Student: The binder covers a surface made mostly of loops on a head decoration protein from Hyphomicrobiales. This is the target: MTVLTEKLGPGSCIIQEGDHFYSRDVVVVAAGVGVTYPANTVLGKITASGKYAIYNPANNDGSQTVAAILIYPVTGEDEATVLRRHCQVKAPILNWFSGATDNQKTAGITALAALGIIAR
And this is the starting nanobody: EVQLVESGGGLVQPGGSLRLSCAASGVTFGRNIVGWFRQAPGKGREFVATHYWLLGEWRTNYADSVKGRFTISRDNAGNSVYLQMNSLRAEDTAVYYCLFIRRIDDYYPRKEPYWGQGTQVTVSS

The two are predicted to dock like this:
Amino acid sequence: MTVLTEKLGPGSCIIQEGDHFYSRDVVVVAAGVGVTYPANTVLGKITASGKYAIYNPANNDGSQTVAAILIYPVTGEDEATVLRRHCQVKAPILNWFSGATDNQKTAGITALAALGIIAR
Amino acid sequence: EVQLVESGGGLVQPGGSLRLSCAASGVTFGRNIVGWFRQAPGKGREFVATHYWLLGEWRTNYADSVKGRFTISRDNAGNSVYLQMNSLRAEDTAVYYCLFIRRIDDYYPRKEPYWGQGTQVTVSS
């Protein structure tokens, strides 16, 4: 595994996915005004708006449940391609919410597996 | 009540410098998003810079048009945010607005941004 000292590029966590990008969807990602989510950010879905934001189990708006992995960086609010199903990803380079413990990361990886996203 | 008061605007020649300040009351900046937008006559508000906490570290964004020339900084103890503007150009002429968005750590905010009243920057010979 190559350790990068700079920002990782789009899709850098992807090990394997199926043909025709079946593992992907286009969704609205809402990082916030003037905020950039990097590639490989683990996302949840806000129930009220249907928009995707950073996964954090302390949230109470729906984004406390994992839903996708961001493929390309998003600044502000924009349509973005995400991994939603049936792929394998590199667990060590996933970007987790601030202060995530090893137990919380393990729980998140287990929840991603329920979507068919295998992080190893 | 949240109030944001900008200062430091003025008239400056091309190539000059200005430092904008924004003092807040009614909130503590903390790890929330602070930043600057600007609005030139006849245009919508344009992003300039933000300073925020994400994924366990302080981060900044700059509009491409100002990268290398503008620097945002924050003084949480003084509840203030600054914009150092160097190498000013005529295109930088605008009303500059301070921005505050309540967002603690990696939580998506539900509230709209708070804006200041603006301070005029005019870059002219």
Where do they meet?

Tutor: Numbering each chain sequentially, without an antibody scheme, the target loop from Ala31 to Pro38 lies against the nanobody's framework and its three binding loops, the CDRs. CDR2 and CDR3 also reach target Ile54, Phe97 and Ser98. Each trial mutates the template, meaning the best design so far. Every structure and effect on binding here is a computed estimate, presumably reasonable but never measured.

Student: What does Phe29Ile + Trp53Leu + Leu55Gly do?

Tutor: Binder Phe29 in CDR1 has no lasting contact. In CDR2, Trp53 grazes target Ser98, while Leu55 rests against target Pro38, Ile54, Asn95 and Phe97 and hydrogen-bonds to Ser98 through its backbone. Predicted affinity decreases sharply, and no reliable pose emerges. Losing the well-surrounded leucine side chain is the likeliest cause, though the mutations are not tested separately.

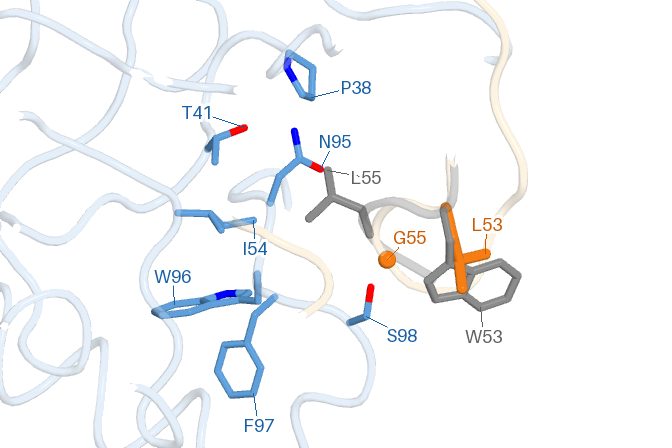
Leu55Gly + Trp53Leu near target Pro38, Ile54 and Ser98, with old side chains gray, new ones orange and target residues blue. Here and below, any dashes link polar atoms that lie close in one sampled model; the text goes by what most predictions agree on, which may be fewer bonds.

Student: How about Ile33Val + Leu55Phe + Asp106Leu?

Tutor: Binder Ile33 in CDR1 touches target Val35, and Leu55 fills the site just described. Asp106 in CDR3 lies against target Ile54, Phe97 and Ser98, hydrogen-bonding to the serine's backbone and side chain. The set is predicted to destabilize the complex greatly, leaving its arrangement uncertain. Leucine cannot make aspartate's side-chain bonds, and phenylalanine may be too bulky.

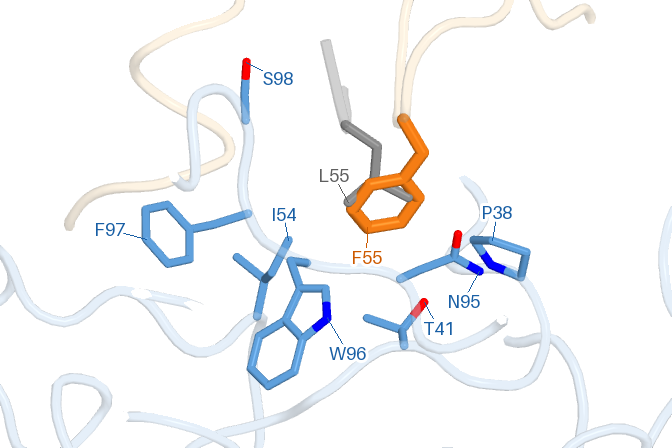
Leu55Phe among target Pro38, Ile54, Asn95 and Phe97.

Student: And Leu55Lys + Leu99Phe + Arg103Tyr?

Tutor: Besides Leu55 at target Pro38 and Ile54, this changes CDR3 Leu99, which brushes target Val33, and Arg103, which hydrogen-bonds to target Tyr37 and the Ala31 backbone. It is predicted to diminish binding severely, and the new contacts cannot be trusted. Burying lysine's charge among largely nonpolar neighbors is a plausible cost.

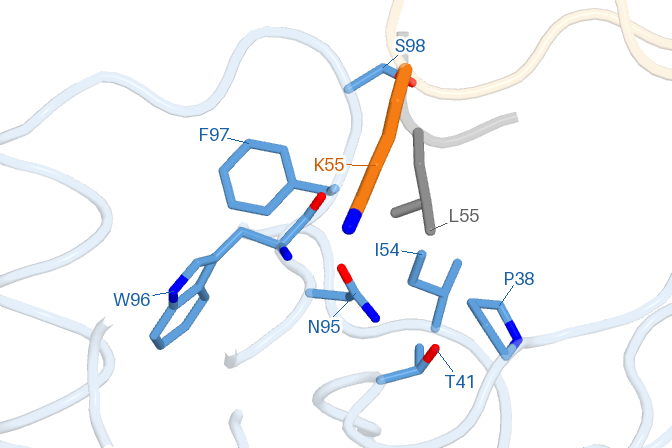
Leu55Lys beside target Pro38, Ile54 and Phe97.

Student: What about Leu54Phe + Asp106Gln + Tyr108Asp?

Tutor: Binder Leu54 in CDR2 leans on target Tyr37, Asp106 holds target Ser98, and Tyr108 in CDR3 covers target Ala30, Ile46 and Ala53. There is a large decrease in predicted affinity, with no dependable pose. Phenylalanine may crowd the target tyrosine, and the longer glutamine may misplace the bonds to the serine.

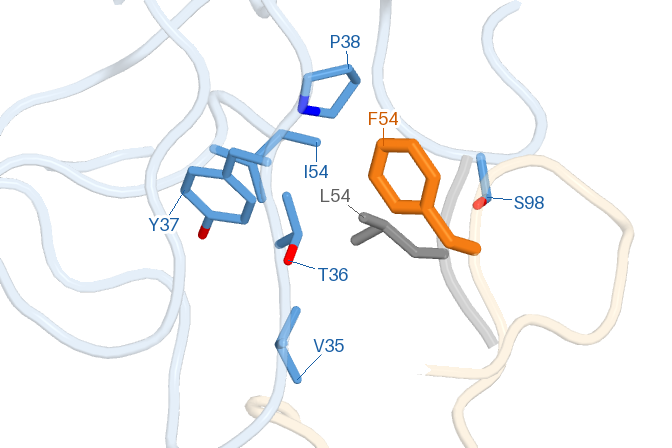
Leu54Phe near target Val35, Tyr37 and Ile54.

Student: What happens with Leu99Phe + Asp105Glu + Tyr108Ser?

Tutor: All lie in CDR3. Leu99 only brushes target Val33, Asp105 has no consistent partner, and Tyr108 covers the patch around target Ile46. The combination is predicted to boost binding and becomes the template. Phe99 now sits against target Val33, Glu105 grazes target Ser98, and Ser108 skims target Ala31. The larger ring may enclose the valine better, and the tyrosine's contacts appear dispensable in this combination.

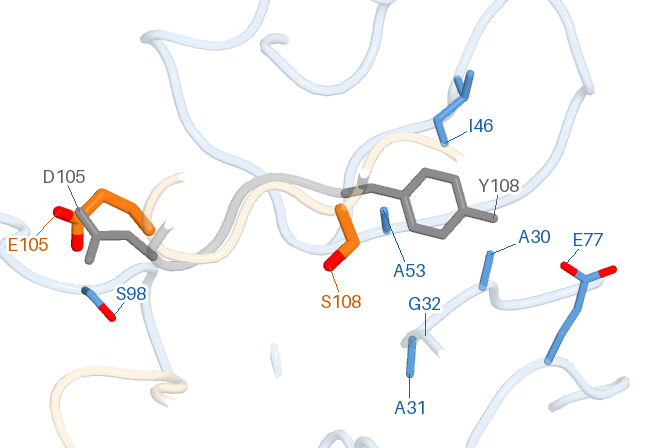
Tyr108Ser + Asp105Glu with target Ala31, Ile46 and Ser98.

Student: How does Trp53Leu + Ile101Val + Glu112Gln compare?

Tutor: In this template, binder Trp53 hydrogen-bonds to target Ser98. In CDR3, Ile101 touches target Val33 and Glu112 has no lasting contact. Predicted affinity decreases steeply, and the nanobody has no clear placement. Leucine lacks tryptophan's hydrogen-bond donor and valine offers less packing surface than isoleucine, so either could contribute.

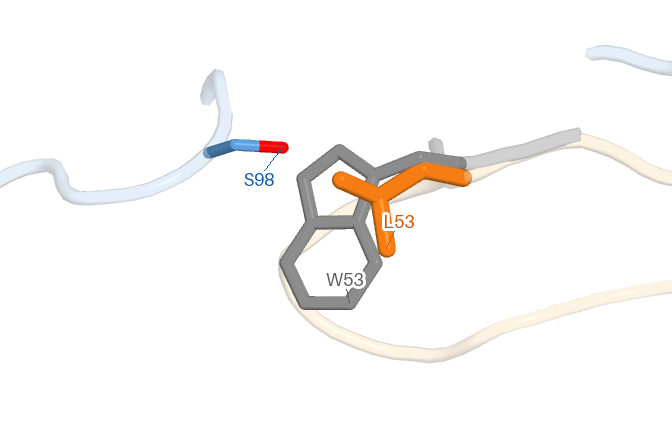
Trp53Leu next to target Ser98.

Student: And Leu55Gly + Glu105Asp + Ser108Phe?

Tutor: Binder Leu55 nestles against target Pro38, Ile54 and Asn95, while Glu105 and Ser108 lightly touch target Ser98 and Ala31, respectively. These mutations are predicted to destabilize the complex strongly. Gly55 keeps the backbone bond to target Ser98 but loses the packing, Asp105 grazes target Asn59, and Phe108 finds no steady partner. Binder Leu54 also loses target Val35 and Ile54, and Tyr107 loses its packing against target Asp61. This suggests that Leu55 helps seat its neighbors, though the CDR3 changes may share responsibility.

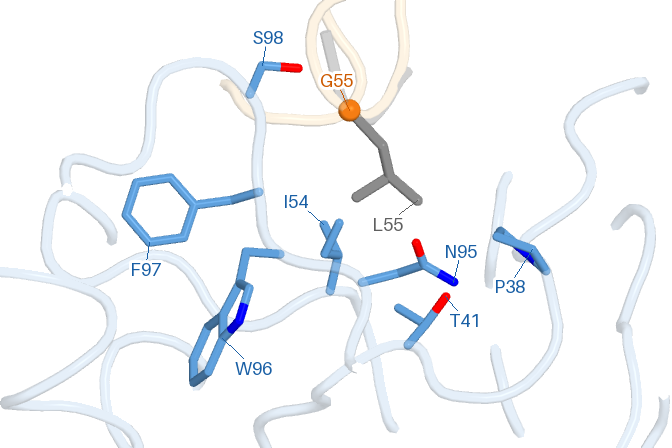
Leu55Gly with target Pro38, Ile54, Asn95 and Ser98.

Student: What comes of Thr50His + Gly56Asn + Tyr107Ile + Arg110Met?

Tutor: In CDR2, Thr50 touches target Gly34 and bonds to its backbone, and the Gly56 backbone bonds to target Ser98. In CDR3, Tyr107 lies on target Asn59 and Asp61, hydrogen-bonding to the latter, while Arg110 sits near the similarly charged target Lys51. Binding is predicted to diminish greatly, with no trustworthy pose. Any relief of charge repulsion is apparently outweighed, perhaps by histidine crowding the target backbone or by losing the tyrosine.

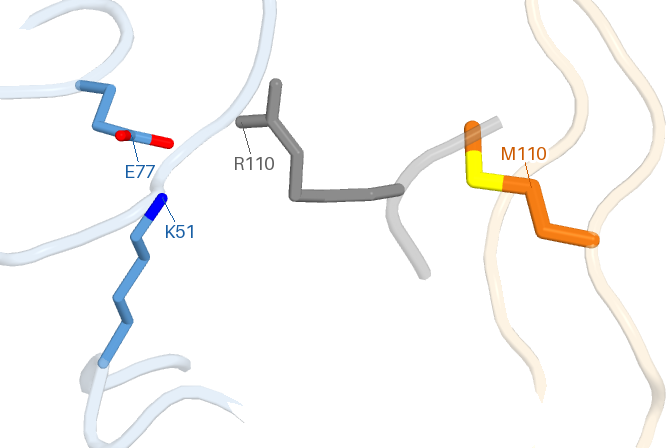
Arg110Met near target Lys51 and Glu77.

Student: What about Tyr52His + Leu54Phe + Tyr107Lys?

Tutor: Binder Tyr52 in CDR2 rests on target Val35 and bonds to the target Thr36 backbone. Leu54 touches target Val35, Tyr37 and Ile54, and Tyr107 meets target Asn59 and Asp61. Predicted affinity decreases markedly, and the contacts are unresolved. Histidine may be too short to replace tyrosine's bond, and a rigid ring may fit poorly in leucine's place.

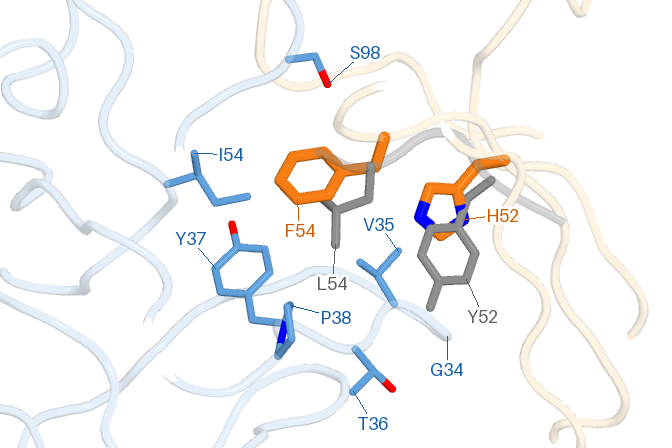
Leu54Phe + Tyr52His beside target Val35, Thr36 and Tyr37.

Student: And Tyr52His + Leu54Tyr + Tyr107Phe?

Tutor: The same contacts are involved, around target Val35 and Asp61. This version is also predicted to destabilize the complex greatly, again without a settled pose. Keeping a ring at binder position 107 does not rescue it. Both trials share Tyr52His, an aromatic residue at binder position 54 and loss of the Tyr107 hydroxyl, so these suspects cannot be separated.

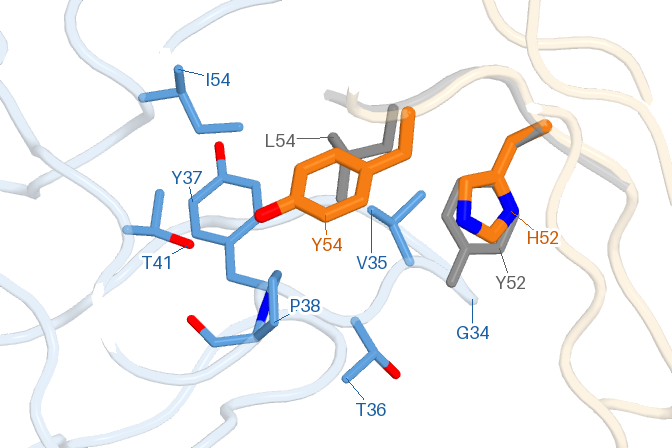
Leu54Tyr + Tyr52His near target Val35, Tyr37 and Ile54.

Student: How does Phe99Leu + Ile101Val + Glu105Asp + Tyr107Phe fare?

Tutor: Binder Phe99 and Ile101 both press on target Val33, Glu105 brushes target Ser98, and Tyr107 bonds to target Asp61. The set is predicted to diminish binding sharply, leaving no credible arrangement. Each substitution looks conservative, but all remove atoms, and trimming both partners of the target valine probably leaves it poorly covered.

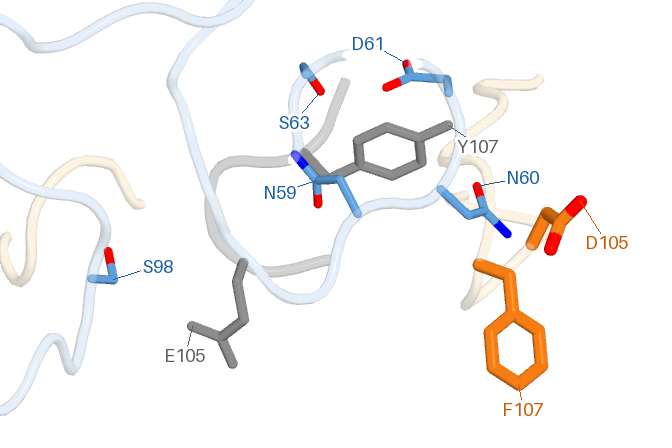
Tyr107Phe + Glu105Asp with target Asn59, Asp61 and Ser98.

Student: What does Thr28Asn + Ile33Lys + Phe99Leu do?

Tutor: Binder Thr28 in CDR1 has no regular contact, Ile33 touches target Val35, and Phe99 touches target Val33. Predicted affinity decreases by a wide margin, and the pose is uncertain. Valines suit nonpolar neighbors, so a charge beside one and a smaller side chain beside the other are both plausible causes.

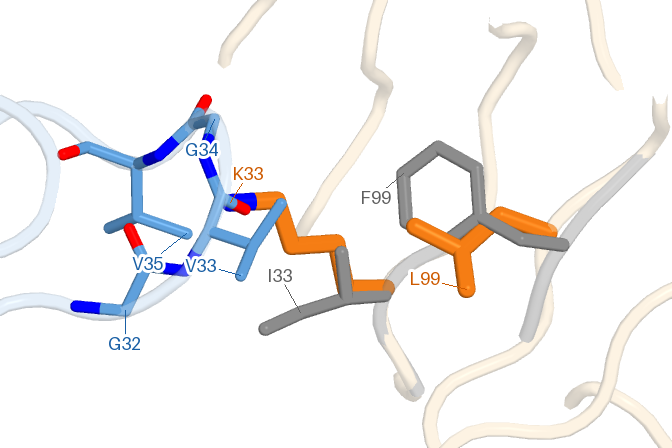
Ile33Lys + Phe99Leu beside target Val33 and Val35.

Student: And Tyr52Arg + Leu55His + Gly56Asp?

Tutor: Binder Tyr52 engages target Val35 and Thr36, Leu55 sits by target Pro38 and Ile54, and the Leu55 and Gly56 backbones bond to target Ser98. A large destabilization of the complex is predicted, with no reliable contacts to inspect. Polar and charged replacements probably suit this nonpolar surface poorly, and replacing glycine may strain the loop.

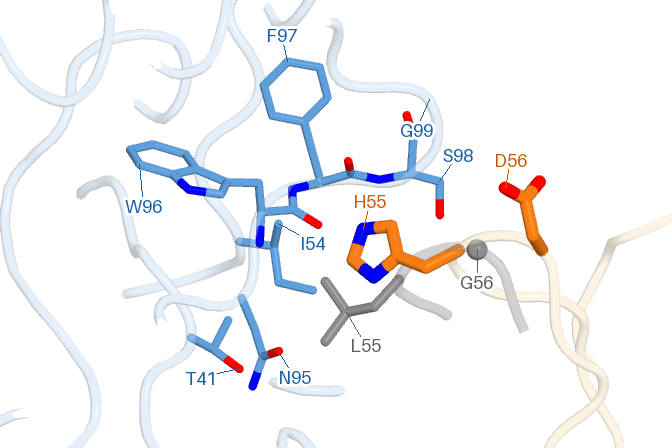
Leu55His + Gly56Asp near target Ile54, Asn95 and Ser98.

Student: What about Arg31Asn + Thr50Ser + Arg103Asn + Asp106Asn?

Tutor: Binder Arg31 in CDR1 has no steady partner. Thr50 and Arg103 bond to the backbones of target Gly34 and Ala31, respectively, and Asp106 engages target Ile54, Phe97 and Ser98. Predicted affinity increases, making this the template. Ser50 preserves threonine's contacts, Asn31 and Asn103 make no lasting ones, and Asn106 just grazes target Asn56 and Asn59. Binder Glu105 now lies against target Ile54 and bonds through its backbone to target Asn56. Binder Leu55 gains target Thr41, while Tyr107 loses its packing against target Asp61. CDR3 seems to resettle, with Glu105 taking over part of Asp106's role, but no single mutation can be credited.

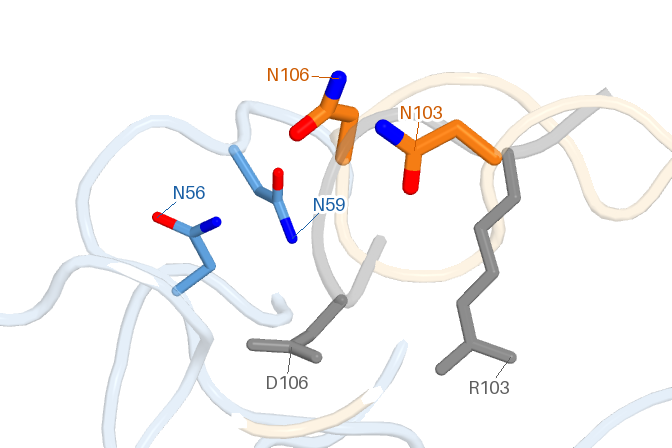
Asp106Asn + Arg103Asn with target Asn56 and Asn59.

Student: How about Ile101Leu + Arg102Gln + Ile104Gln?

Tutor: In CDR3, Ile101 touches target Val33, Arg102 has no consistent contact, and Ile104 skims target Ala31 and Tyr37. Together these mutations are predicted to stabilize the complex, and they join the template. Leu101 covers target Gly32 as well as Val33, and Gln104 brushes target Ala31. Binder Pro113 now reaches target Val33, and Tyr107 trades target Asn60 for Asp61. A closer fit around the valine may explain the gain, though the glutamines could contribute.

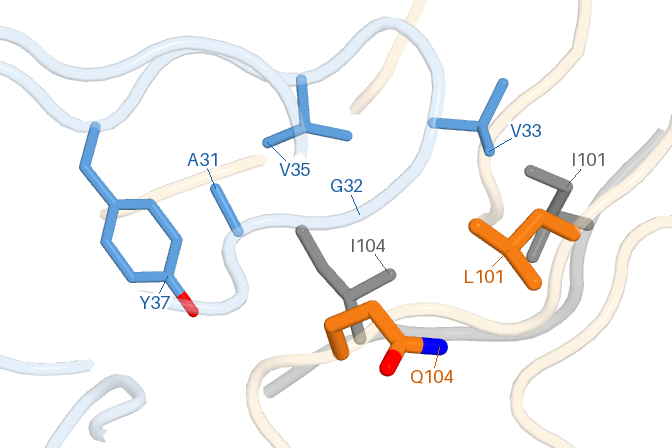
Ile104Gln + Ile101Leu near target Ala31, Gly32 and Val33.

Student: Which design is best overall?

Tutor: The one from that trial, whose predicted affinity is far above the start's and whose interface is modelled with confidence. It carries Arg31Asn + Thr50Ser + Leu99Phe + Ile101Leu + Arg102Gln + Arg103Asn + Ile104Gln + Asp105Glu + Asp106Asn + Tyr108Ser.
Its sequence is: EVQLVESGGGLVQPGGSLRLSCAASGVTFGNNIVGWFRQAPGKGREFVASHYWLLGEWRTNYADSVKGRFTISRDNAGNSVYLQMNSLRAEDTAVYYCFFLQNQENYSPRKEPYWGQGTQVTVSS

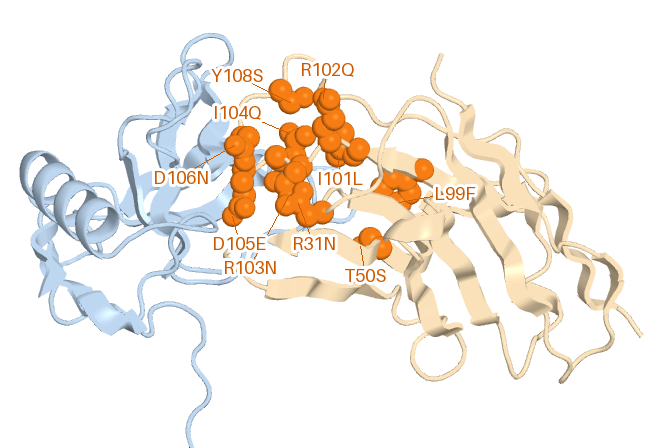
The whole final complex, with the target pale blue, the binder pale orange and side chains that differ from the start as orange spheres.

Student: So what does this target want from a binder?

Tutor: The predictions favor nonpolar cover for the loop valines: binder Phe37, Phe99, Leu101 and Pro113 around target Val33, and binder Ile33, Tyr52 and Leu54 around target Val35. Between them, target Gly34 rests on binder Phe47 and offers its backbone to the small polar side chains of binder Ser50 and Asn61.

They also favor leucine at binder position 55, against target Pro38 and Ile54, and hydrogen bonds to target Ser98 from binder Trp53, Glu105 and the backbones of Leu55 and Gly56. Binder Tyr107 covers target Asn59 and Asp61.

The changes to avoid appear to be charges at binder positions 33 and 55, rings at 54 and 55, glycine at 55, and smaller side chains around target Val33. Each is an inference from grouped mutations. The predictions favor keeping CDR2 nearly intact while CDR3 adjusts around it.